Engineer: This site on a bacterial glutaredoxin domain-containing protein mixes exposed aromatic rings with charged side chains and backbone polar groups. How can a minibinder cover the greasy parts while satisfying the polar ones?

The target is: MVKLNDGSEVELELFKFDSCPFCVRVLRKIQELGVEGITLRDTMREPGANAELIERGGKRQVPCLFIDGKAMYESGDINAWLQANVAG

The starting binder is: GMNMDDLSPEEERAVFYDMYRRVKARYEAEGSEEAAREAASTIREMAGFFPRPMAHEIAEEVINE

A model of the two together, with the target as the first chain:
């Protein structure tokens, strides 16, 4: 669970693979903001993660942030959401 | 902050070239046919996560370098 600026808590899951530069941009934002408690899912190393991404998100596309189970795509949109909601 | 939506087509191409070449270089240290096949398979799998024709075109170009 991740505590948001408004005091609520959500489950955050980021689907990515390590060498994806778009994913790296999100991982850097997470580090910059000091986000704690986010679950990282590796679509290329974790068995079943790619299939789960497609089933839950509807697209074979990374990075993908699940926010209480709702998929958000595109690194720019993800980083904007993190900045607005987790930055304090 | 800059994101992928702000990249020129040339900058985006460079991102895909760099990504695939790093993968290929990782396997080239092994020097085997199996390593070459693994690199190609990995690069094609990576390309499949991007809904852009250039991602696939560049993947095939790098595989055949």

Analyst: We can compare each mutant with the parent sequence, the best design so far. All structures and binding outcomes here are computed, with no measurements behind them.

Engineer: Take serine in place of Met4, glutamine in place of Met19 and valine in place of Thr42. Met4 lies against target Arg25, Met19 covers target Phe17, Ser19 and Pro21, and Thr42 grazes target Met44.

Analyst: Predicted binding is greatly reduced, and no reliable complex emerges. Losing methionine's nonpolar packing may be responsible, but the edits cannot be separated.

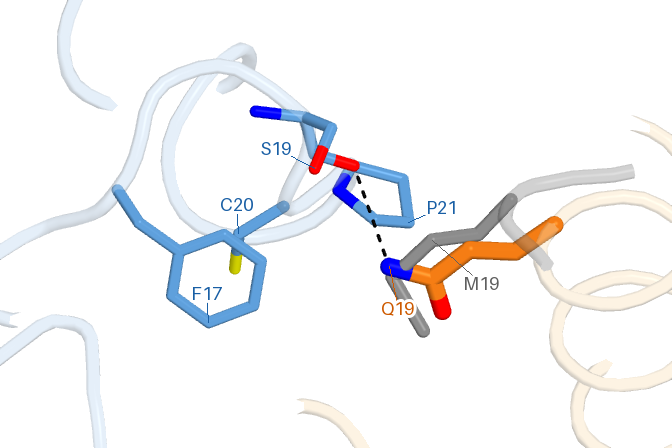
Glutamine in place of Met19 near target Phe17, Ser19, Cys20 and Pro21, with the old side chain gray, the new orange and target residues blue. The close-ups each come from a single predicted structure, whose polar contacts are dashed; the text goes by what most predictions agree on, which may be fewer bonds.

Engineer: What about lysine in place of Asp5, tyrosine in place of Phe16 and isoleucine in place of Tyr27? Only Phe16 has a steady contact, with target Phe22.

Analyst: Predicted binding is improved, making this the parent sequence. Lys5 brushes target Glu74 and Asp77, while Tyr16 and Ile27 make no lasting contact. Binder Met2 gains packing on target Arg25, and Met2 and Asn3 gain hydrogen bonds to target Ser75 and Gly76, respectively. Reversing a charge near two acids may help seat the N-terminal loop, though no edit is isolated.

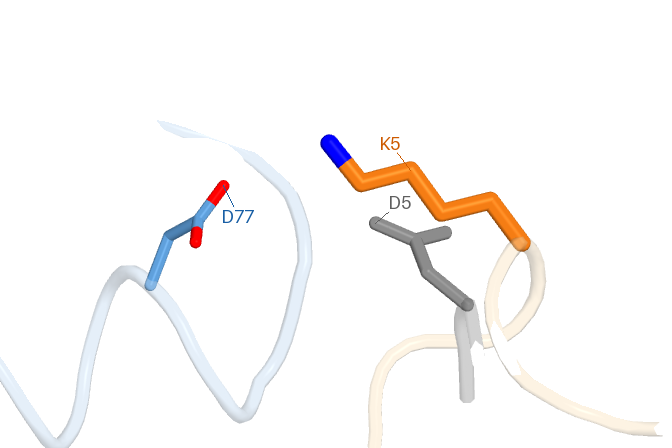
Lysine in place of Asp5 near target Asp77, with the old binder overlaid on the new pose.

Engineer: And glutamate in place of Met4, which now touches target Phe22 and Gln61 and bonds through its backbone to Glu74?

Analyst: Predicted binding is essentially unchanged, so the parent stays. Glu4 keeps contact with target Phe22 and hydrogen-bonds to Ser75. Repulsion from target Glu74 and lost packing by binder Met2 may offset that gain.

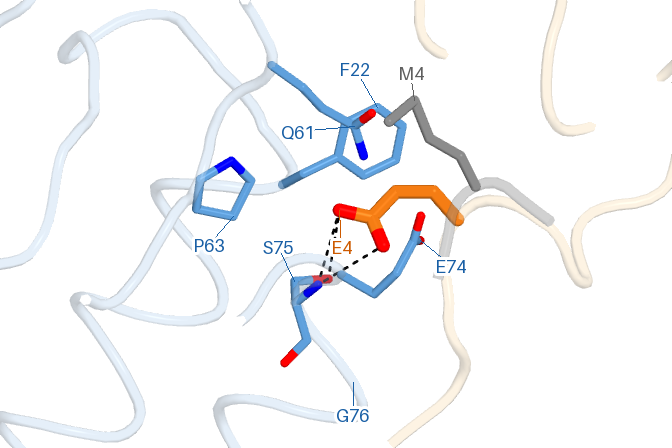
Glutamate in place of Met4 near target Phe22, Glu74 and Ser75.

Engineer: Consider glutamine in place of Glu30, a loop residue with no regular target partner.

Analyst: That leaves predicted binding sharply reduced, without a dependable pose. Interface contacts do not explain it.

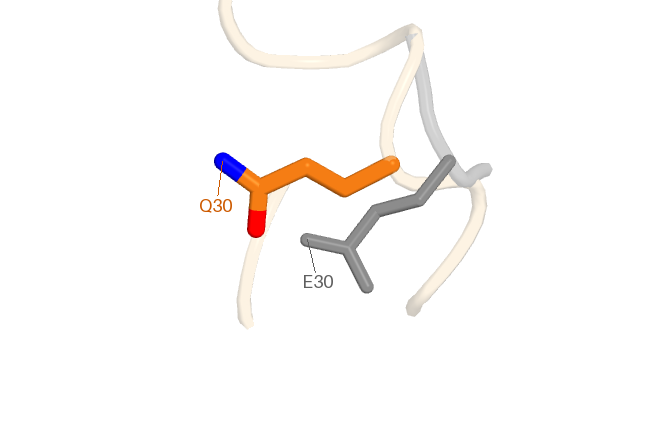
Glutamine in place of Glu30, overlaid on the parent's pose.

Engineer: How about tyrosine in place of Ile58, in the third helix and also off the interface?

Analyst: Predicted binding is greatly reduced, and the binder's placement is uncertain. The larger ring might disturb packing between its helices.

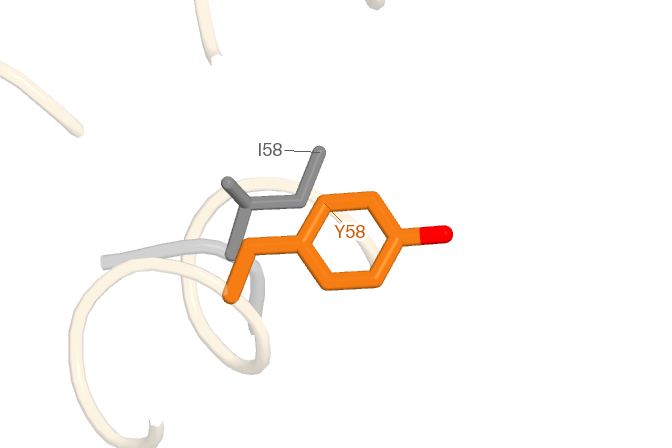
Tyrosine in place of Ile58, overlaid on the parent's pose.

Engineer: Suppose we have aspartate in place of Met2, aspartate in place of Ser32 and tyrosine in place of Phe49. Met2 touches target Phe22, Arg25 and Ser75, and Ser32 has no steady partner. Phe49 sits in a target pocket of Phe17, Thr43, Asn50, Leu53, Arg60 and Val62.

Analyst: Predicted binding is reduced. Tyr49 hydrogen-bonds to target Thr43 and Asn50 but loses Leu53. Asp2 bonds to target Gln61 but approaches the acidic Glu74. The new bonds may not repay the repulsion and lost packing.

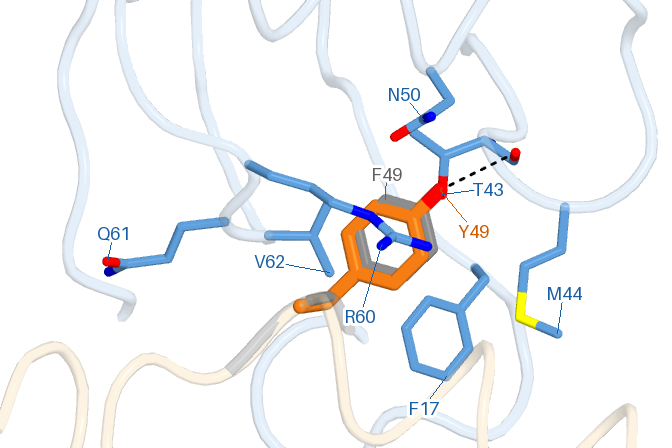
Tyrosine in place of Phe49 near target Phe17, Thr43, Asn50 and Val62.

Engineer: What if glutamate in place of Met4 comes with isoleucine in place of Val15 and arginine in place of His56? Met4 meets target Phe22, Gln61 and Glu74, Val15 rests on target Pro21 and Phe22, and His56 is off the interface.

Analyst: This mutant's predicted binding is improved, and all three edits carry forward. Glu4 touches target Phe22 and bonds to Ser75, Ile15 keeps valine's partners, and Arg56 finds none. Since Glu4 alone makes little difference, the other edits or the combination probably matter. Isoleucine's extra carbon may cover the two target rings more fully.

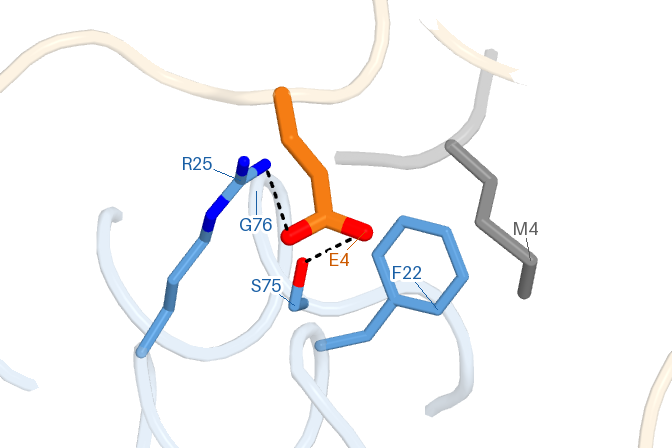
Glutamate in place of Met4 near target Phe22 and Ser75, with the old binder overlaid on the new pose.

Engineer: Take serine in place of Asn3, tyrosine in place of Met46 and tryptophan in place of Phe49. Asn3 touches target Gly76, Met46 covers target Phe17 and Met44, and Phe49 fills its pocket, sharing a backbone hydrogen bond with target Val62.

Analyst: Predicted binding is heavily reduced, with no trustworthy arrangement. Two enlarged side chains could crowd the surface around target Phe17.

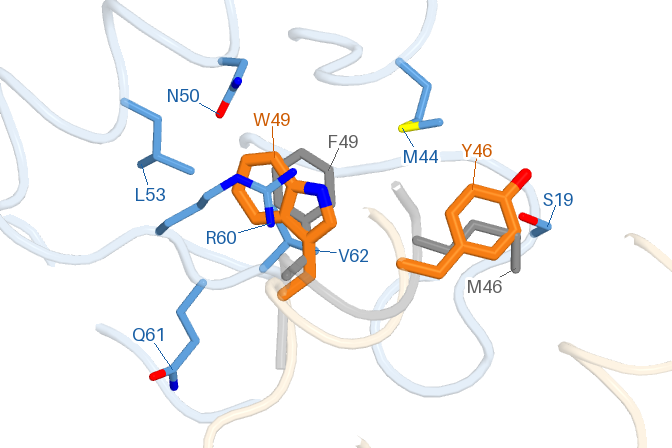
Tryptophan in place of Phe49 and tyrosine in place of Met46 near target Met44, Leu53 and Val62.

Engineer: And lysine in place of Glu45, which lies against target Met44 and bonds through its backbone to Arg60?

Analyst: With this edit predicted binding is improved, and Lys45 joins the parent sequence. Both contacts persist. Binder Lys5 gains packing and a backbone hydrogen bond with target Glu74, while binder Gly48 loses its bond to target Arg60. No new salt bridge explains the gain; a subtle shift in seating might.

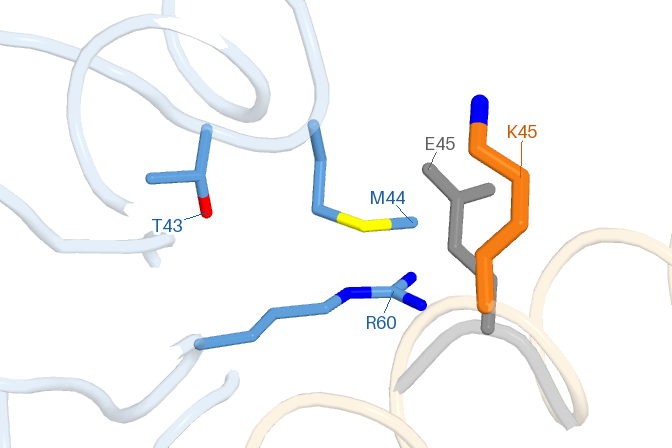
Lysine in place of Glu45 near target Thr43, Met44 and Arg60.

Engineer: Consider glutamine in place of Met2, methionine in place of Glu4 and aspartate in place of Val23. Met2's backbone bonds to target Arg25, Glu4 engages target Phe22, Glu74 and Ser75, and Val23 skims target Ser19.

Analyst: Here predicted binding is reduced. Gln2's backbone bonds to target Ser75 and Asp23 bonds to target Ser19. Met4 packs against target Phe22, Gln61 and Glu74 but lacks glutamate's Ser75 bonds, and binder Lys5 lets go of Glu74. Those losses, or the cost of stripping water from aspartate, may dominate.

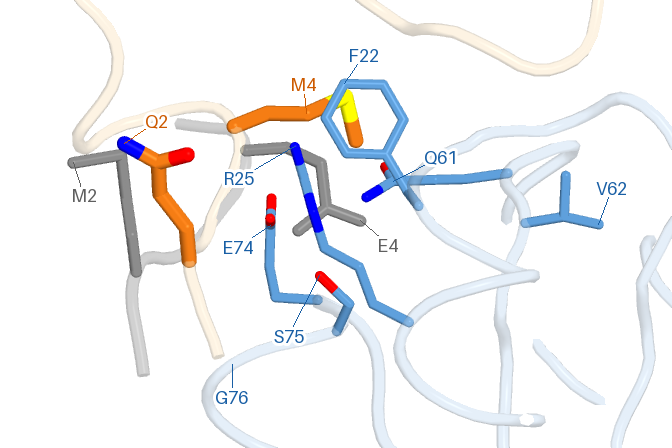
Methionine in place of Glu4 and glutamine in place of Met2 near target Phe22, Arg25, Glu74 and Ser75.

Engineer: What about tyrosine in place of Glu4, aspartate in place of Glu12 and valine in place of Ile15? Glu4 has those same partners, Glu12 has none, and Ile15 covers target Pro21 and Phe22.

Analyst: Predicted binding is greatly reduced. Tyr4 bonds to the backbone of target Val62 but loses Ser75, Val15 misses target Pro21, and Asp12 stays uninvolved. Binder Met2, Asn3 and Lys5 also lose contacts, suggesting a displaced loop alongside thinner nonpolar coverage.

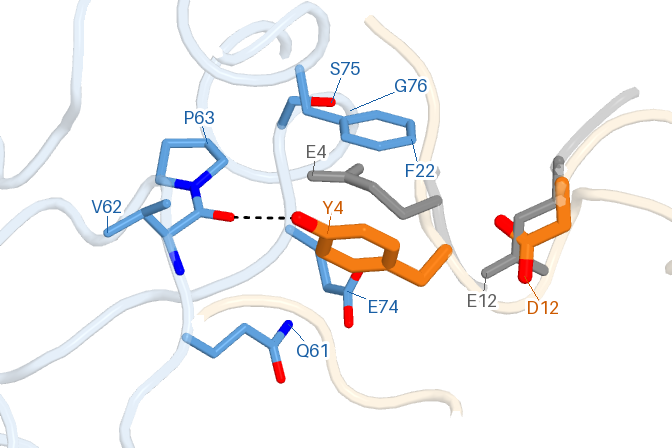
Tyrosine in place of Glu4 and aspartate in place of Glu12, with target Phe22, Val62 and Glu74.

Engineer: How does lysine in place of Met46 fare, where methionine meets target Phe17 and Met44?

Analyst: It gives sharply reduced predicted binding and no credible complex. Lysine is similarly long and flexible, but burying its charge against nonpolar residues is probably costly.

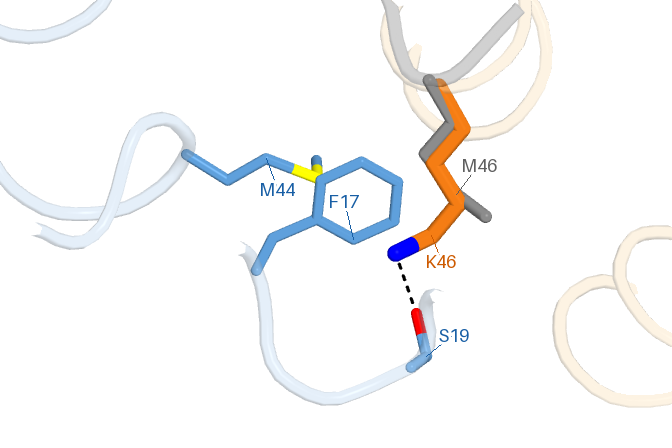
Lysine in place of Met46 near target Phe17, Ser19 and Met44.

Engineer: And alanine in place of Arg37, on the second helix without a steady target contact?

Analyst: Predicted binding is about unchanged, and the parent keeps arginine. Alanine makes no contact either, so this side chain seems to contribute little.

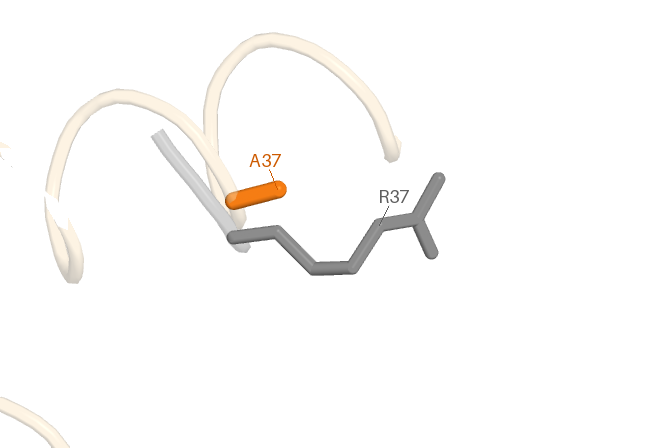
Alanine in place of Arg37 on the binder.

Engineer: Suppose we have aspartate in place of Glu4, isoleucine in place of Val23 and proline in place of Phe49. Glu4 engages target Phe22, Glu74 and Ser75, Val23 grazes target Ser19, and Phe49 occupies its pocket.

Analyst: Predicted binding is greatly reduced, leaving the pose unresolved. Proline is a plausible cause, since it lacks both the aromatic ring and a backbone NH and can distort a helix, but the other edits may contribute.

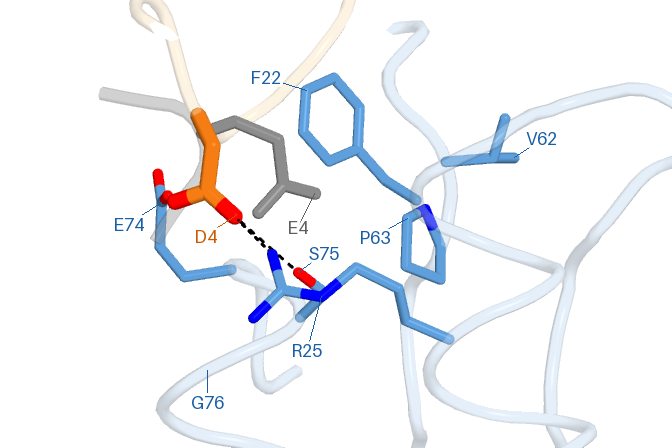
Aspartate in place of Glu4 near target Phe22, Glu74 and Ser75.

Engineer: What of leucine in place of Val23 alone, at that glancing contact with target Ser19?

Analyst: Predicted binding is reduced by a wide margin. Leu23 has no steady target contact, and binder Met19 loses its packing on target Ser19. Leucine's different shape may disturb its neighbor, although such small contact changes hardly explain the size of the drop.

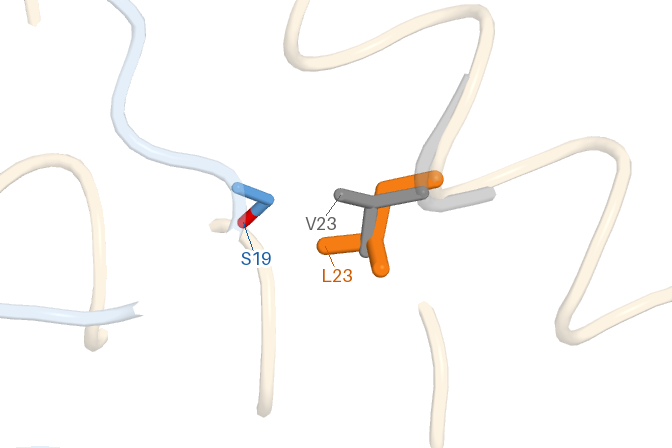
Leucine in place of Val23 near target Ser19.

Engineer: Take glutamate in place of Met2, valine in place of Ile15 and serine in place of Phe50. Met2 bonds to target Arg25, Ile15 covers target Pro21 and Phe22, and Phe50 lies against target Phe17, Cys20 and Phe22.

Analyst: The mutant has greatly reduced predicted binding and no reliable placement. Small, polar serine probably leaves the aromatic patch uncovered, though it is not tested alone.

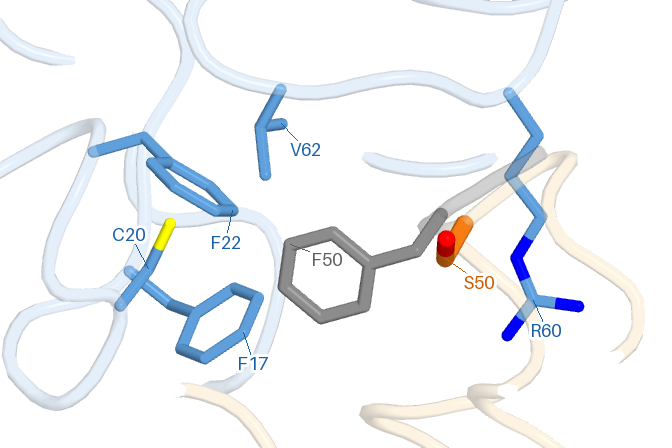
Serine in place of Phe50, overlaid on the parent's pose near target Phe17, Cys20 and Phe22.

Engineer: How about glutamate in place of Asn3, histidine in place of Met19 and leucine in place of Phe50? Asn3 touches target Glu74 and bonds to Gly76 and Asp77, Met19 covers target Phe17, Ser19 and Pro21, and Phe50 sits on that aromatic patch.

Analyst: Predicted binding is severely reduced, with no convincing pose. Glutamate could repel the target's acids, while histidine and leucine may fit poorly around its Phe17. Their shares cannot be separated.

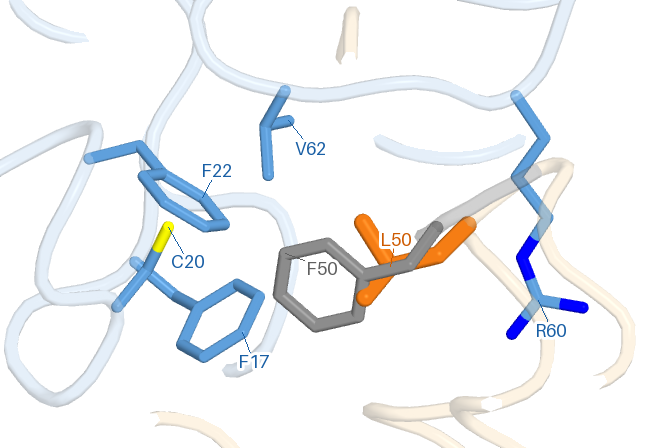
Leucine in place of Phe50, overlaid on the parent's pose near target Phe17, Cys20 and Phe22.

Engineer: Which design comes out best overall?

Analyst: The one carrying Glu4, Lys5, Ile15, Tyr16, Ile27, Lys45 and Arg56. Its predicted binding is greatly improved over the start, and its interface is modelled with confidence.

Its sequence is: GMNEKDLSPEEERAIYYDMYRRVKARIEAEGSEEAAREAASTIRKMAGFFPRPMAREIAEEVINE

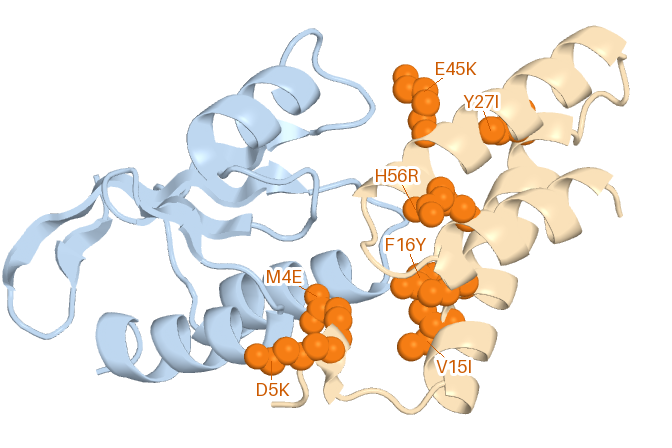
The final complex, with the target pale blue, the binder pale orange and side chains differing from the start as orange spheres.

Engineer: So what does this target want from a binder?

Analyst: The predictions favor a nonpolar center, with binder Phe49 in the pocket beside target Val62, Phe50 across target Phe17 and Phe22, Met19 and Met46 around target Phe17, and Ile15 over target Pro21 and Phe22. At the edge they favor a polar loop, with binder Asn3, Glu4 and Lys5 hydrogen-bonding along target Glu74 to Asp77. Single edits support lysine over glutamate at binder position 45, methionine over lysine at 46, and valine over leucine at 23.

They disfavor replacing either central phenylalanine or making binder Met19 polar, although that evidence comes from combined edits. They also caution against trading packing for extra hydrogen bonds, and against assuming that residues off the interface, such as binder Glu30 and Ile58, are free to change.